# Antibody Fv design against a DNA methyltransferase

Target, the adenine-specific, site-specific DNA-methyltransferase of Actinomyces ruminicola (residues unprefixed): MANQAELGQFFTPTAVARIMADLVHLPASGTLRVLDPGAGSGMLSAAVVDRVRRERPDVQVSVTAVELDQRLWPVLADTLADCAAESGVRTSLVKSDFVQWALHTDERFDVVIQNPPYHKKGVSILVPVGGG

Starting Fv (heavy chain H:, light chain L:, each numbered sequentially): VH: QVQLVQSGAEVKKPGASVKVSCKASGYTSGDYYIHWVRQAPGQGLEWIGEFFIAKSKTNYNEKFKSKATMTVDTSTNTAYMELSSLRSEDTAVYYCASSLANSSFGALLYWGQGTLVTVSS VL: DIQMTQSPSSLSASVGDRVTITCSASSSIEYLYWYQQKPGKAPKLLIYDASNLQSGVPSRFSGSGSGTDYTFTISSLQPEDIATYYCQQYNLGRYTFGQGTKVEIK

All structures and binding effects described here were computed, and none was measured.

Round 1. L:Tyr90Asp, in CDR-L3, was far inferior to the starting design by the score. The tyrosine had hydrogen-bonded to the backbone of Gly88 in a target loop, whereas aspartate only grazed Gln60. H:Phe105 also lost contact with Gln60 and Val61, and H:Asn102 with Ser92. The short carboxylate probably could neither reach the loop nor support CDR-H3 as the ring had.

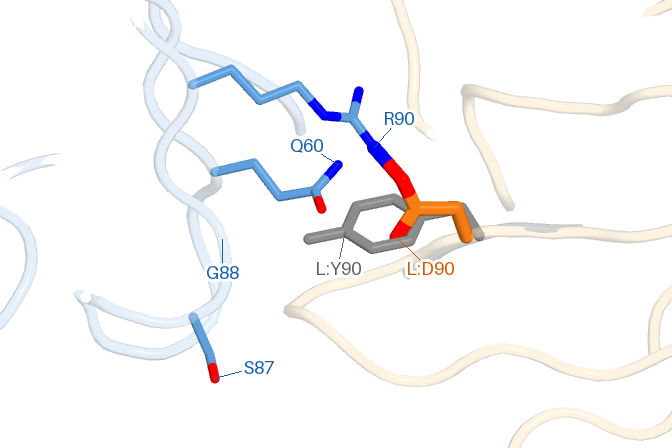
L:Tyr90Asp near Gln60, Gly88 and Arg90, with the old side chain gray, the new one orange and target residues blue. These views use one predicted model apiece and draw its polar contacts as dashes; a bond that most other predictions lack is treated as absent in the text.

Round 2. H:Asn102Glu, in CDR-H3, scored about level with the starting design, which remained the running best. Both side chains rested against Ser92 on a target strand, so the extra length and negative charge seemed to matter little.

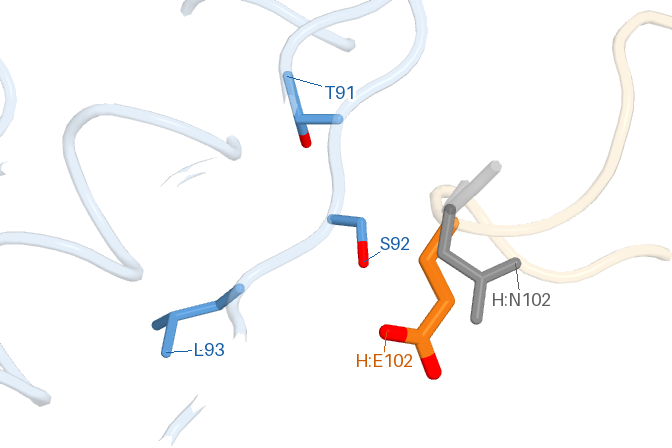
H:Asn102Glu beside target Thr91, Ser92 and Leu93.

Round 3. H:Lys55Arg, H:Ala101Val, L:Glu30Asp and L:Asn91Thr together gave a design far inferior by the score. In the running best, H:Lys55 in CDR-H2 formed salt bridges with Asp78 and Asp82, H:Ala101 made a backbone hydrogen bond with Thr91, and L:Glu30 hydrogen-bonded to Thr31, while L:Asn91 hardly reached Gln60. The variant could not be placed reliably on the target. Preserving the charges was not enough, though no single mutation could be blamed.

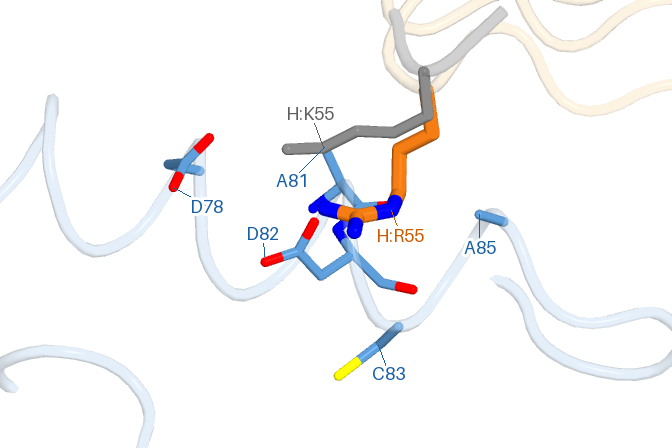
H:Lys55Arg overlaid on the running best's pose, near target Asp78, Ala81, Asp82 and Ala85.

Round 4. The combination of H:Lys55Asn, H:Lys57Arg, H:Ser103Glu and L:Gly93Asn was far inferior to the running best by the score. Its pose was too uncertain to give new contacts. The CDR-H2 lysines had lain along a target helix, with H:Lys57 hydrogen-bonding to the Ala85 backbone, while the other mutated residues only skirted the Ser87 to Arg90 stretch. Removing the positive charge opposite Asp78 and Asp82 was one plausible cause.

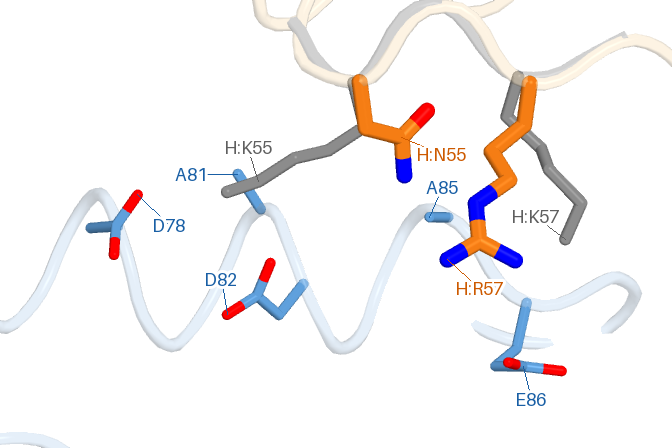
H:Lys55Asn and H:Lys57Arg overlaid on the running best's pose, near target Asp78, Asp82, Ala85 and Glu86.

Round 5. With L:Tyr90Ser, the design was far inferior by the score. Serine lost the hydrogen bond to the Gly88 backbone and only brushed Gln60, and L:Tyr31 came away from Thr31 and Gln60. Since a neutral residue fared poorly here as aspartate had, the missing reach and bulk of tyrosine were a likelier explanation than charge.

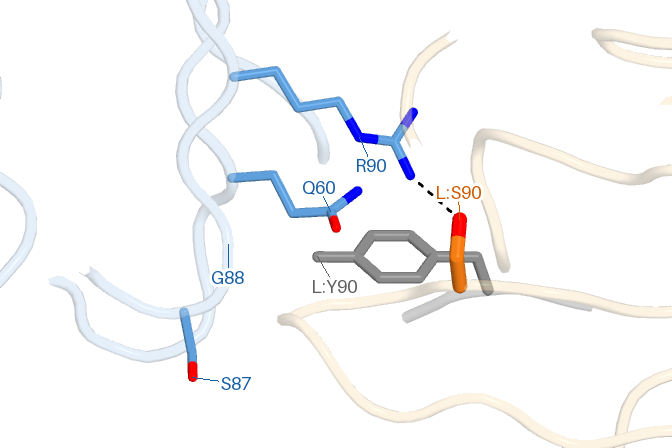
L:Tyr90Ser with target Gln60, Ser87, Gly88 and Arg90.

Round 6. H:Asp31Asn and H:Tyr33His in CDR-H1, made with H:Ser103Ala and H:Ser104Asn in CDR-H3, proved far inferior by the score. The shorter histidine lacked the tyrosine's hydrogen bond to the Ala84 backbone, and the other mutated positions stayed marginal. H:Phe52 traded Ala81 and Ala84 for Glu86, and H:Lys57 lost its bond to Ala85. New hydrogen bonds, from H:Asn59 to Ser87 and L:Tyr90 to Gln60, apparently did not make up for the disturbed fit along the helix.

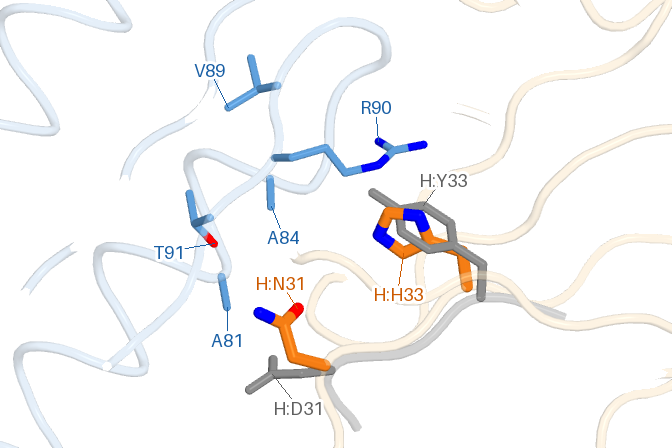
H:Tyr33His and H:Asp31Asn near target Ala81, Ala84, Arg90 and Thr91.

Round 7. H:Asn102Lys left the score essentially unchanged and was not kept. Lysine lay against Ser92 just as asparagine and glutamate had, which suggested that this position accepted flexible polar side chains of either charge.

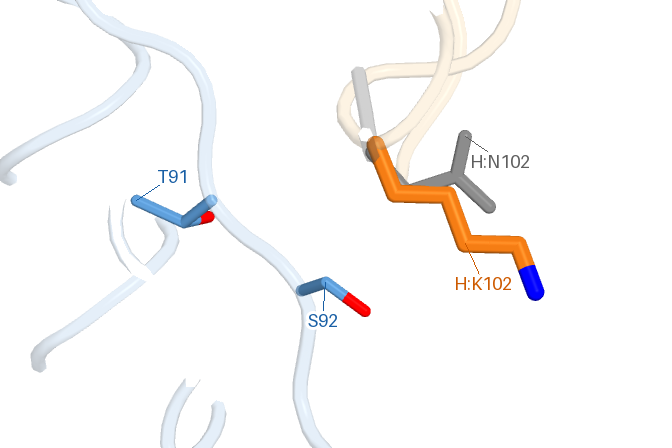
H:Asn102Lys beside target Thr91 and Ser92.

Round 8. A variant carrying H:Phe52Met, H:Ser104Val, H:Phe105Trp and L:Leu92Lys was far inferior by the score. No dependable pose emerged. In the running best, H:Phe52 covered Ala81, Ala84 and Ala85, H:Phe105 lay across the strands bearing Gln60 and Arg90, and L:Leu92 met Asp58 and Gln60, while H:Ser104 was peripheral. Reshaping so much of the packing surface may have spoiled the fit, but the individual effects could not be separated.

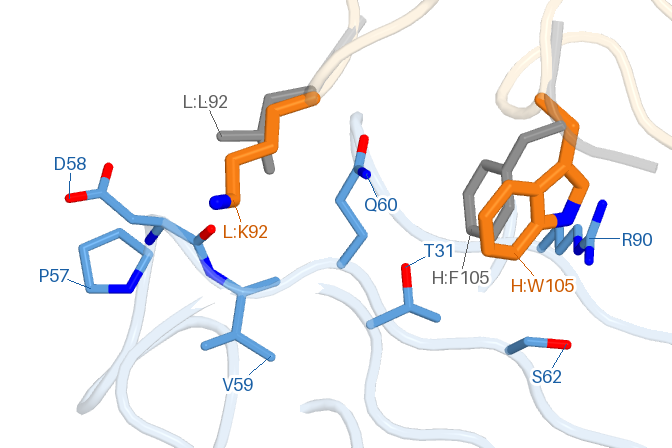
H:Phe105Trp and L:Leu92Lys overlaid on the running best's pose, near target Thr31, Asp58, Gln60 and Arg90.

Round 9. H:Phe105Val alone, in CDR-H3, was far inferior to the running best by the score. The phenylalanine had spanned Gln60, Val61, Gly88, Val89 and Arg90, and without it the Fv had no well-defined position on the target. Valine is also hydrophobic, so the patch probably needed the breadth and flat face of the ring.

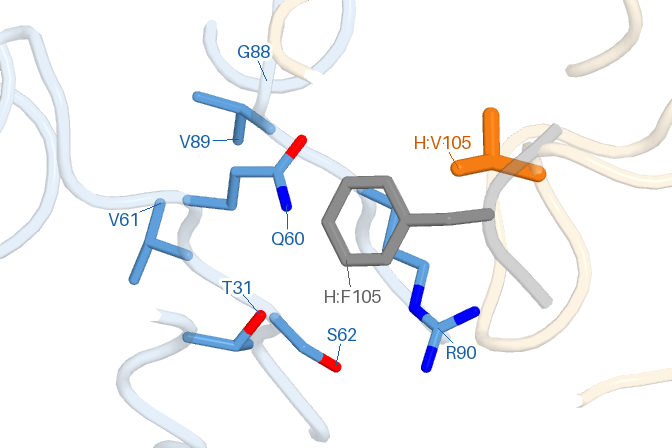
H:Phe105Val overlaid on the running best's pose, among target Gln60, Val61, Gly88, Val89 and Arg90.

Round 10. Combining H:Tyr33Pro, H:Lys55Tyr, H:Ser104Ile and L:Leu92Asp made the design far inferior by the score. The complex could not be modelled with confidence. The mutations removed the tyrosine that had bonded to Ala84 and the charge that had paired with Asp78 and Asp82, and put an acid at a position that had faced Asp58. Any of these could have contributed.

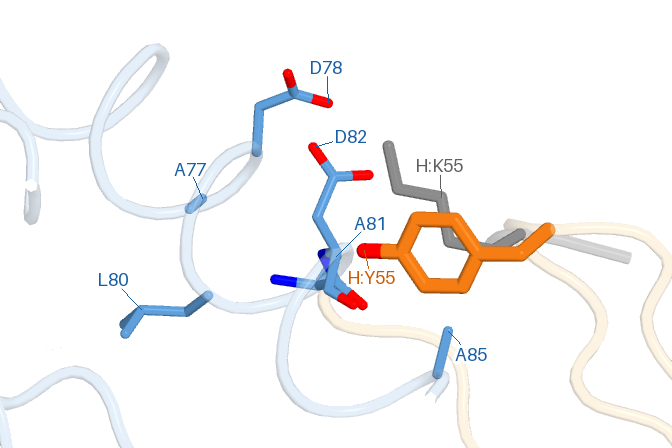
H:Lys55Tyr overlaid on the running best's pose, near target Asp78, Ala81, Asp82 and Ala85.

Round 11. H:Phe52Leu, H:Lys55Glu, H:Ala101Met and L:Leu92Met were jointly far inferior by the score. Again there was no trustworthy pose. Glutamate in place of H:Lys55 would be expected to repel Asp78 and Asp82. However, the ring over the helix alanines was also gone, and the residues facing Thr91 and Gln60 had changed, so the charge reversal was only one candidate.

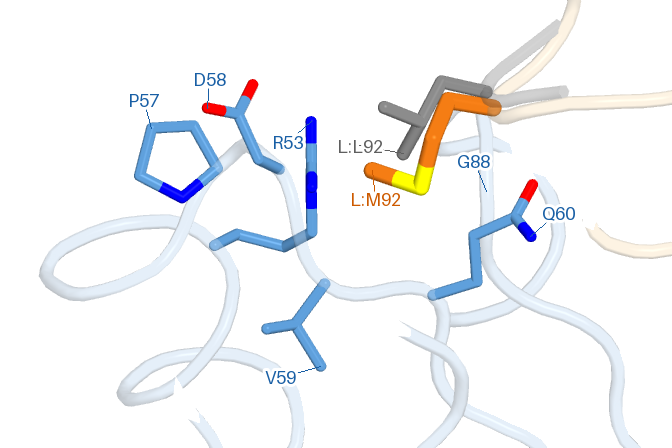
L:Leu92Met overlaid on the running best's pose, near target Asp58, Val59 and Gln60.

Round 12. L:Leu92Ile, in CDR-L3, was superior by the score and gave a new running best. Isoleucine kept the leucine's contacts with Asp58 and Gln60, including the hydrogen bond from its own backbone to Gln60, and also reached Val59. Branching closer to the backbone may have suited the contour where this target loop enters a strand.

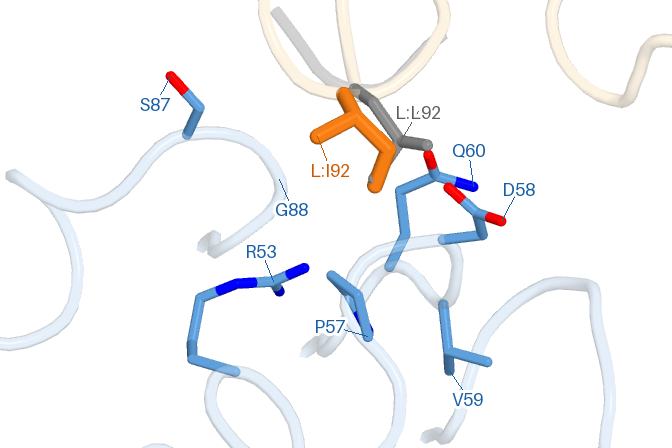
L:Leu92Ile with target Asp58, Val59, Gln60 and Ser87.

Round 13. Adding L:Tyr31Asn, in CDR-L1, produced a design superior by the score, and the mutation was carried forward. Tyrosine had hydrogen-bonded to Thr31 and leaned on Gln60, whereas asparagine hydrogen-bonded to Gln60. H:Phe105 gained contact with Thr31 and L:Tyr90 settled against Gly88, although L:Glu30 lost its bond to the Thr31 backbone. The small amide probably gave Gln60 a polar partner while leaving more room for those rings.

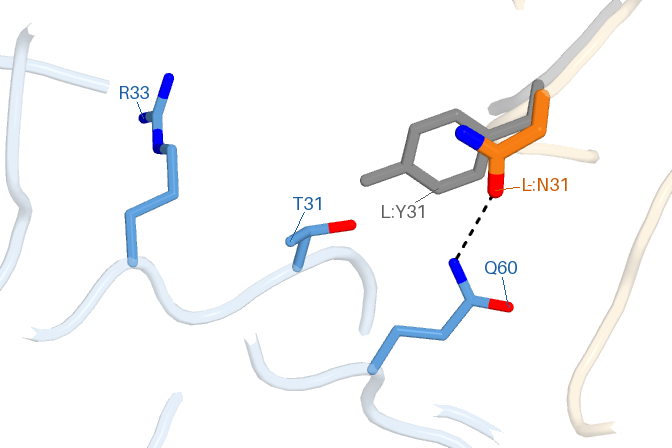
L:Tyr31Asn near target Thr31, Arg33 and Gln60.

Round 14. H:Asp31Gln, H:Ala107Ile, H:Leu109Glu and L:Ser51Thr were together superior to the running best by the score, and all were kept. Aspartate had scarcely reached Ala81, but glutamine lay against it and hydrogen-bonded to the Ala77 backbone. The other mutated residues, in CDR-H3 and CDR-L2, had no lasting target contact before or after. Hydrogen bonds from H:Lys57 to Ala85, L:Glu30 to Thr31 and L:Ile92 to Gln60 were lost. A longer, neutral side chain plausibly suited the acidic helix, but H:Asp31Gln was not tested alone and could not be given the credit.

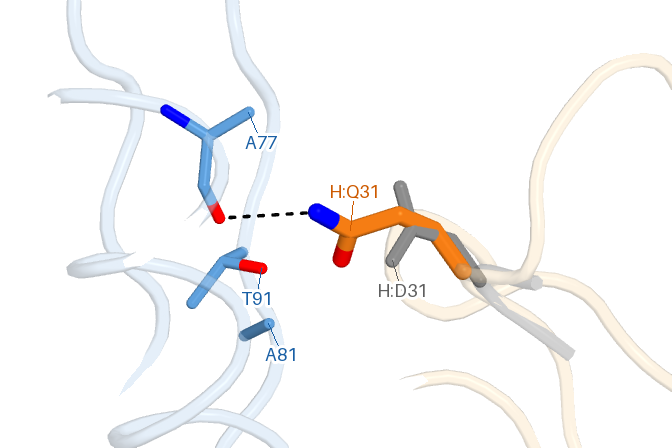
H:Asp31Gln with target Ala77, Ala81 and Thr91.

Round 15. H:Asn102Tyr was inferior by the score and was dropped. In the running best, H:Asn102 had by now joined H:Ala101 in backbone-to-backbone hydrogen bonding with Thr91. Tyrosine still met Ser92, but that pairing disappeared at both positions, and H:Gln31 lost its packing against Ala81. The bonds from H:Lys57 to Ala85 and L:Ile92 to Gln60 returned without rescuing the design. Glutamate and lysine had been tolerated in the starting design, so the bulky ring may have pulled CDR-H3 away from the strand.

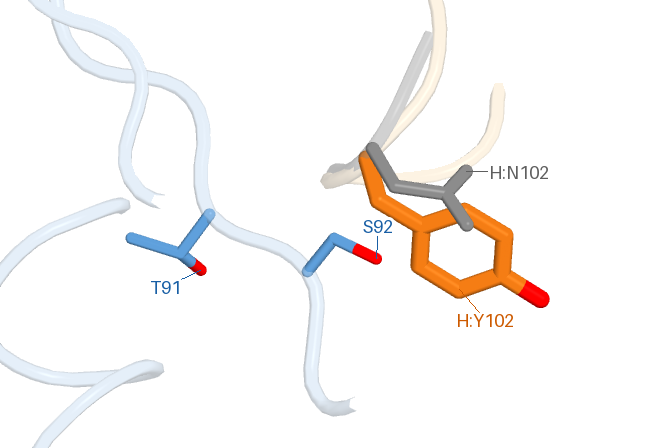
H:Asn102Tyr beside target Thr91 and Ser92.

Round 16. H:Phe52Trp, in CDR-H2, came out inferior by the score, leaving the running best in place. Tryptophan still covered Ala81, Ala84 and Ala85 and added a hydrogen bond to the Ala81 backbone, and L:Ile92 regained its bond to Gln60. However, H:Gln31 no longer lay against Ala81, nor H:Lys55 against Ala85. The larger ring may have crowded its neighbours at a cost greater than the new bonds repaid.

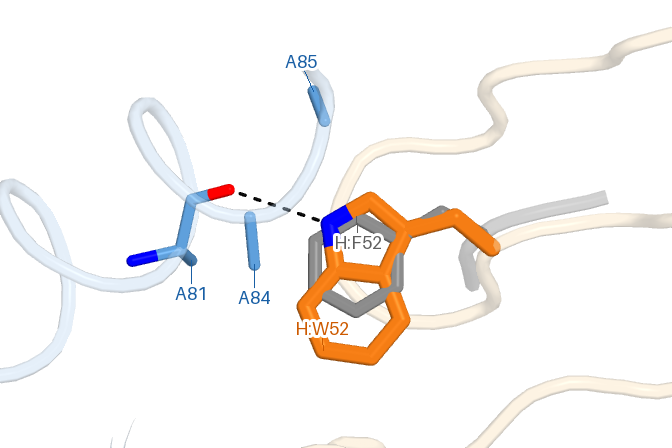
H:Phe52Trp with target Ala81, Ala84 and Ala85.

The best design overall came from round 14 and carried H:Asp31Gln, H:Ala107Ile, H:Leu109Glu, L:Tyr31Asn, L:Ser51Thr and L:Leu92Ile. It was far superior to the starting design by the score, and its interface was predicted with confidence.

Final sequence: VH: QVQLVQSGAEVKKPGASVKVSCKASGYTSGQYYIHWVRQAPGQGLEWIGEFFIAKSKTNYNEKFKSKATMTVDTSTNTAYMELSSLRSEDTAVYYCASSLANSSFGILEYWGQGTLVTVSS VL: DIQMTQSPSSLSASVGDRVTITCSASSSIENLYWYQQKPGKAPKLLIYDATNLQSGVPSRFSGSGSGTDYTFTISSLQPEDIATYYCQQYNIGRYTFGQGTKVEIK

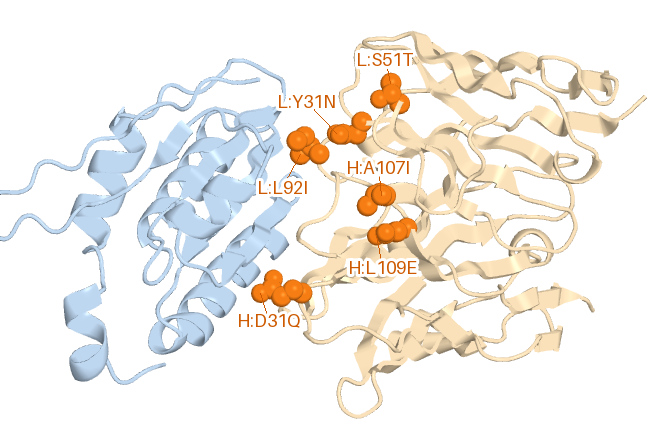
The whole final complex, with the target pale blue, the binder pale orange and side chains that differ from the start as orange spheres.

The predictions favored a binder that covered both the target helix from Ala77 to Ala85 and the neighbouring strands. On the helix, they favored phenylalanine at H:52 over the alanines, tyrosine at H:33 reaching the Ala84 backbone, a positive lysine at H:55 opposite Asp78 and Asp82, and a neutral glutamine at H:31 reaching Ala77. Of these positions, only H:52 was mutated alone, so the other preferences were less certain.

On the strands and adjoining loops, the clearest predicted needs were the aromatic residues H:Phe105, spread between Gln60 and Arg90, and L:Tyr90, bonded to the Gly88 backbone. Single mutations also favored a small amide, asparagine, at L:31 to partner Gln60, and a branched hydrophobe, isoleucine, at L:92 beside Asp58. H:Ala101 and H:Asn102 paired with Thr91 through their backbones, and H:102 tolerated flexible polar side chains.

The predictions argued against small residues at H:105 or L:90, tyrosine at H:102, tryptophan at H:52, and changing several established contacts at once. Extra hydrogen bonds were an unreliable guide to predicted binding, so a mutation is better judged together with its effect on the packing of its neighbours.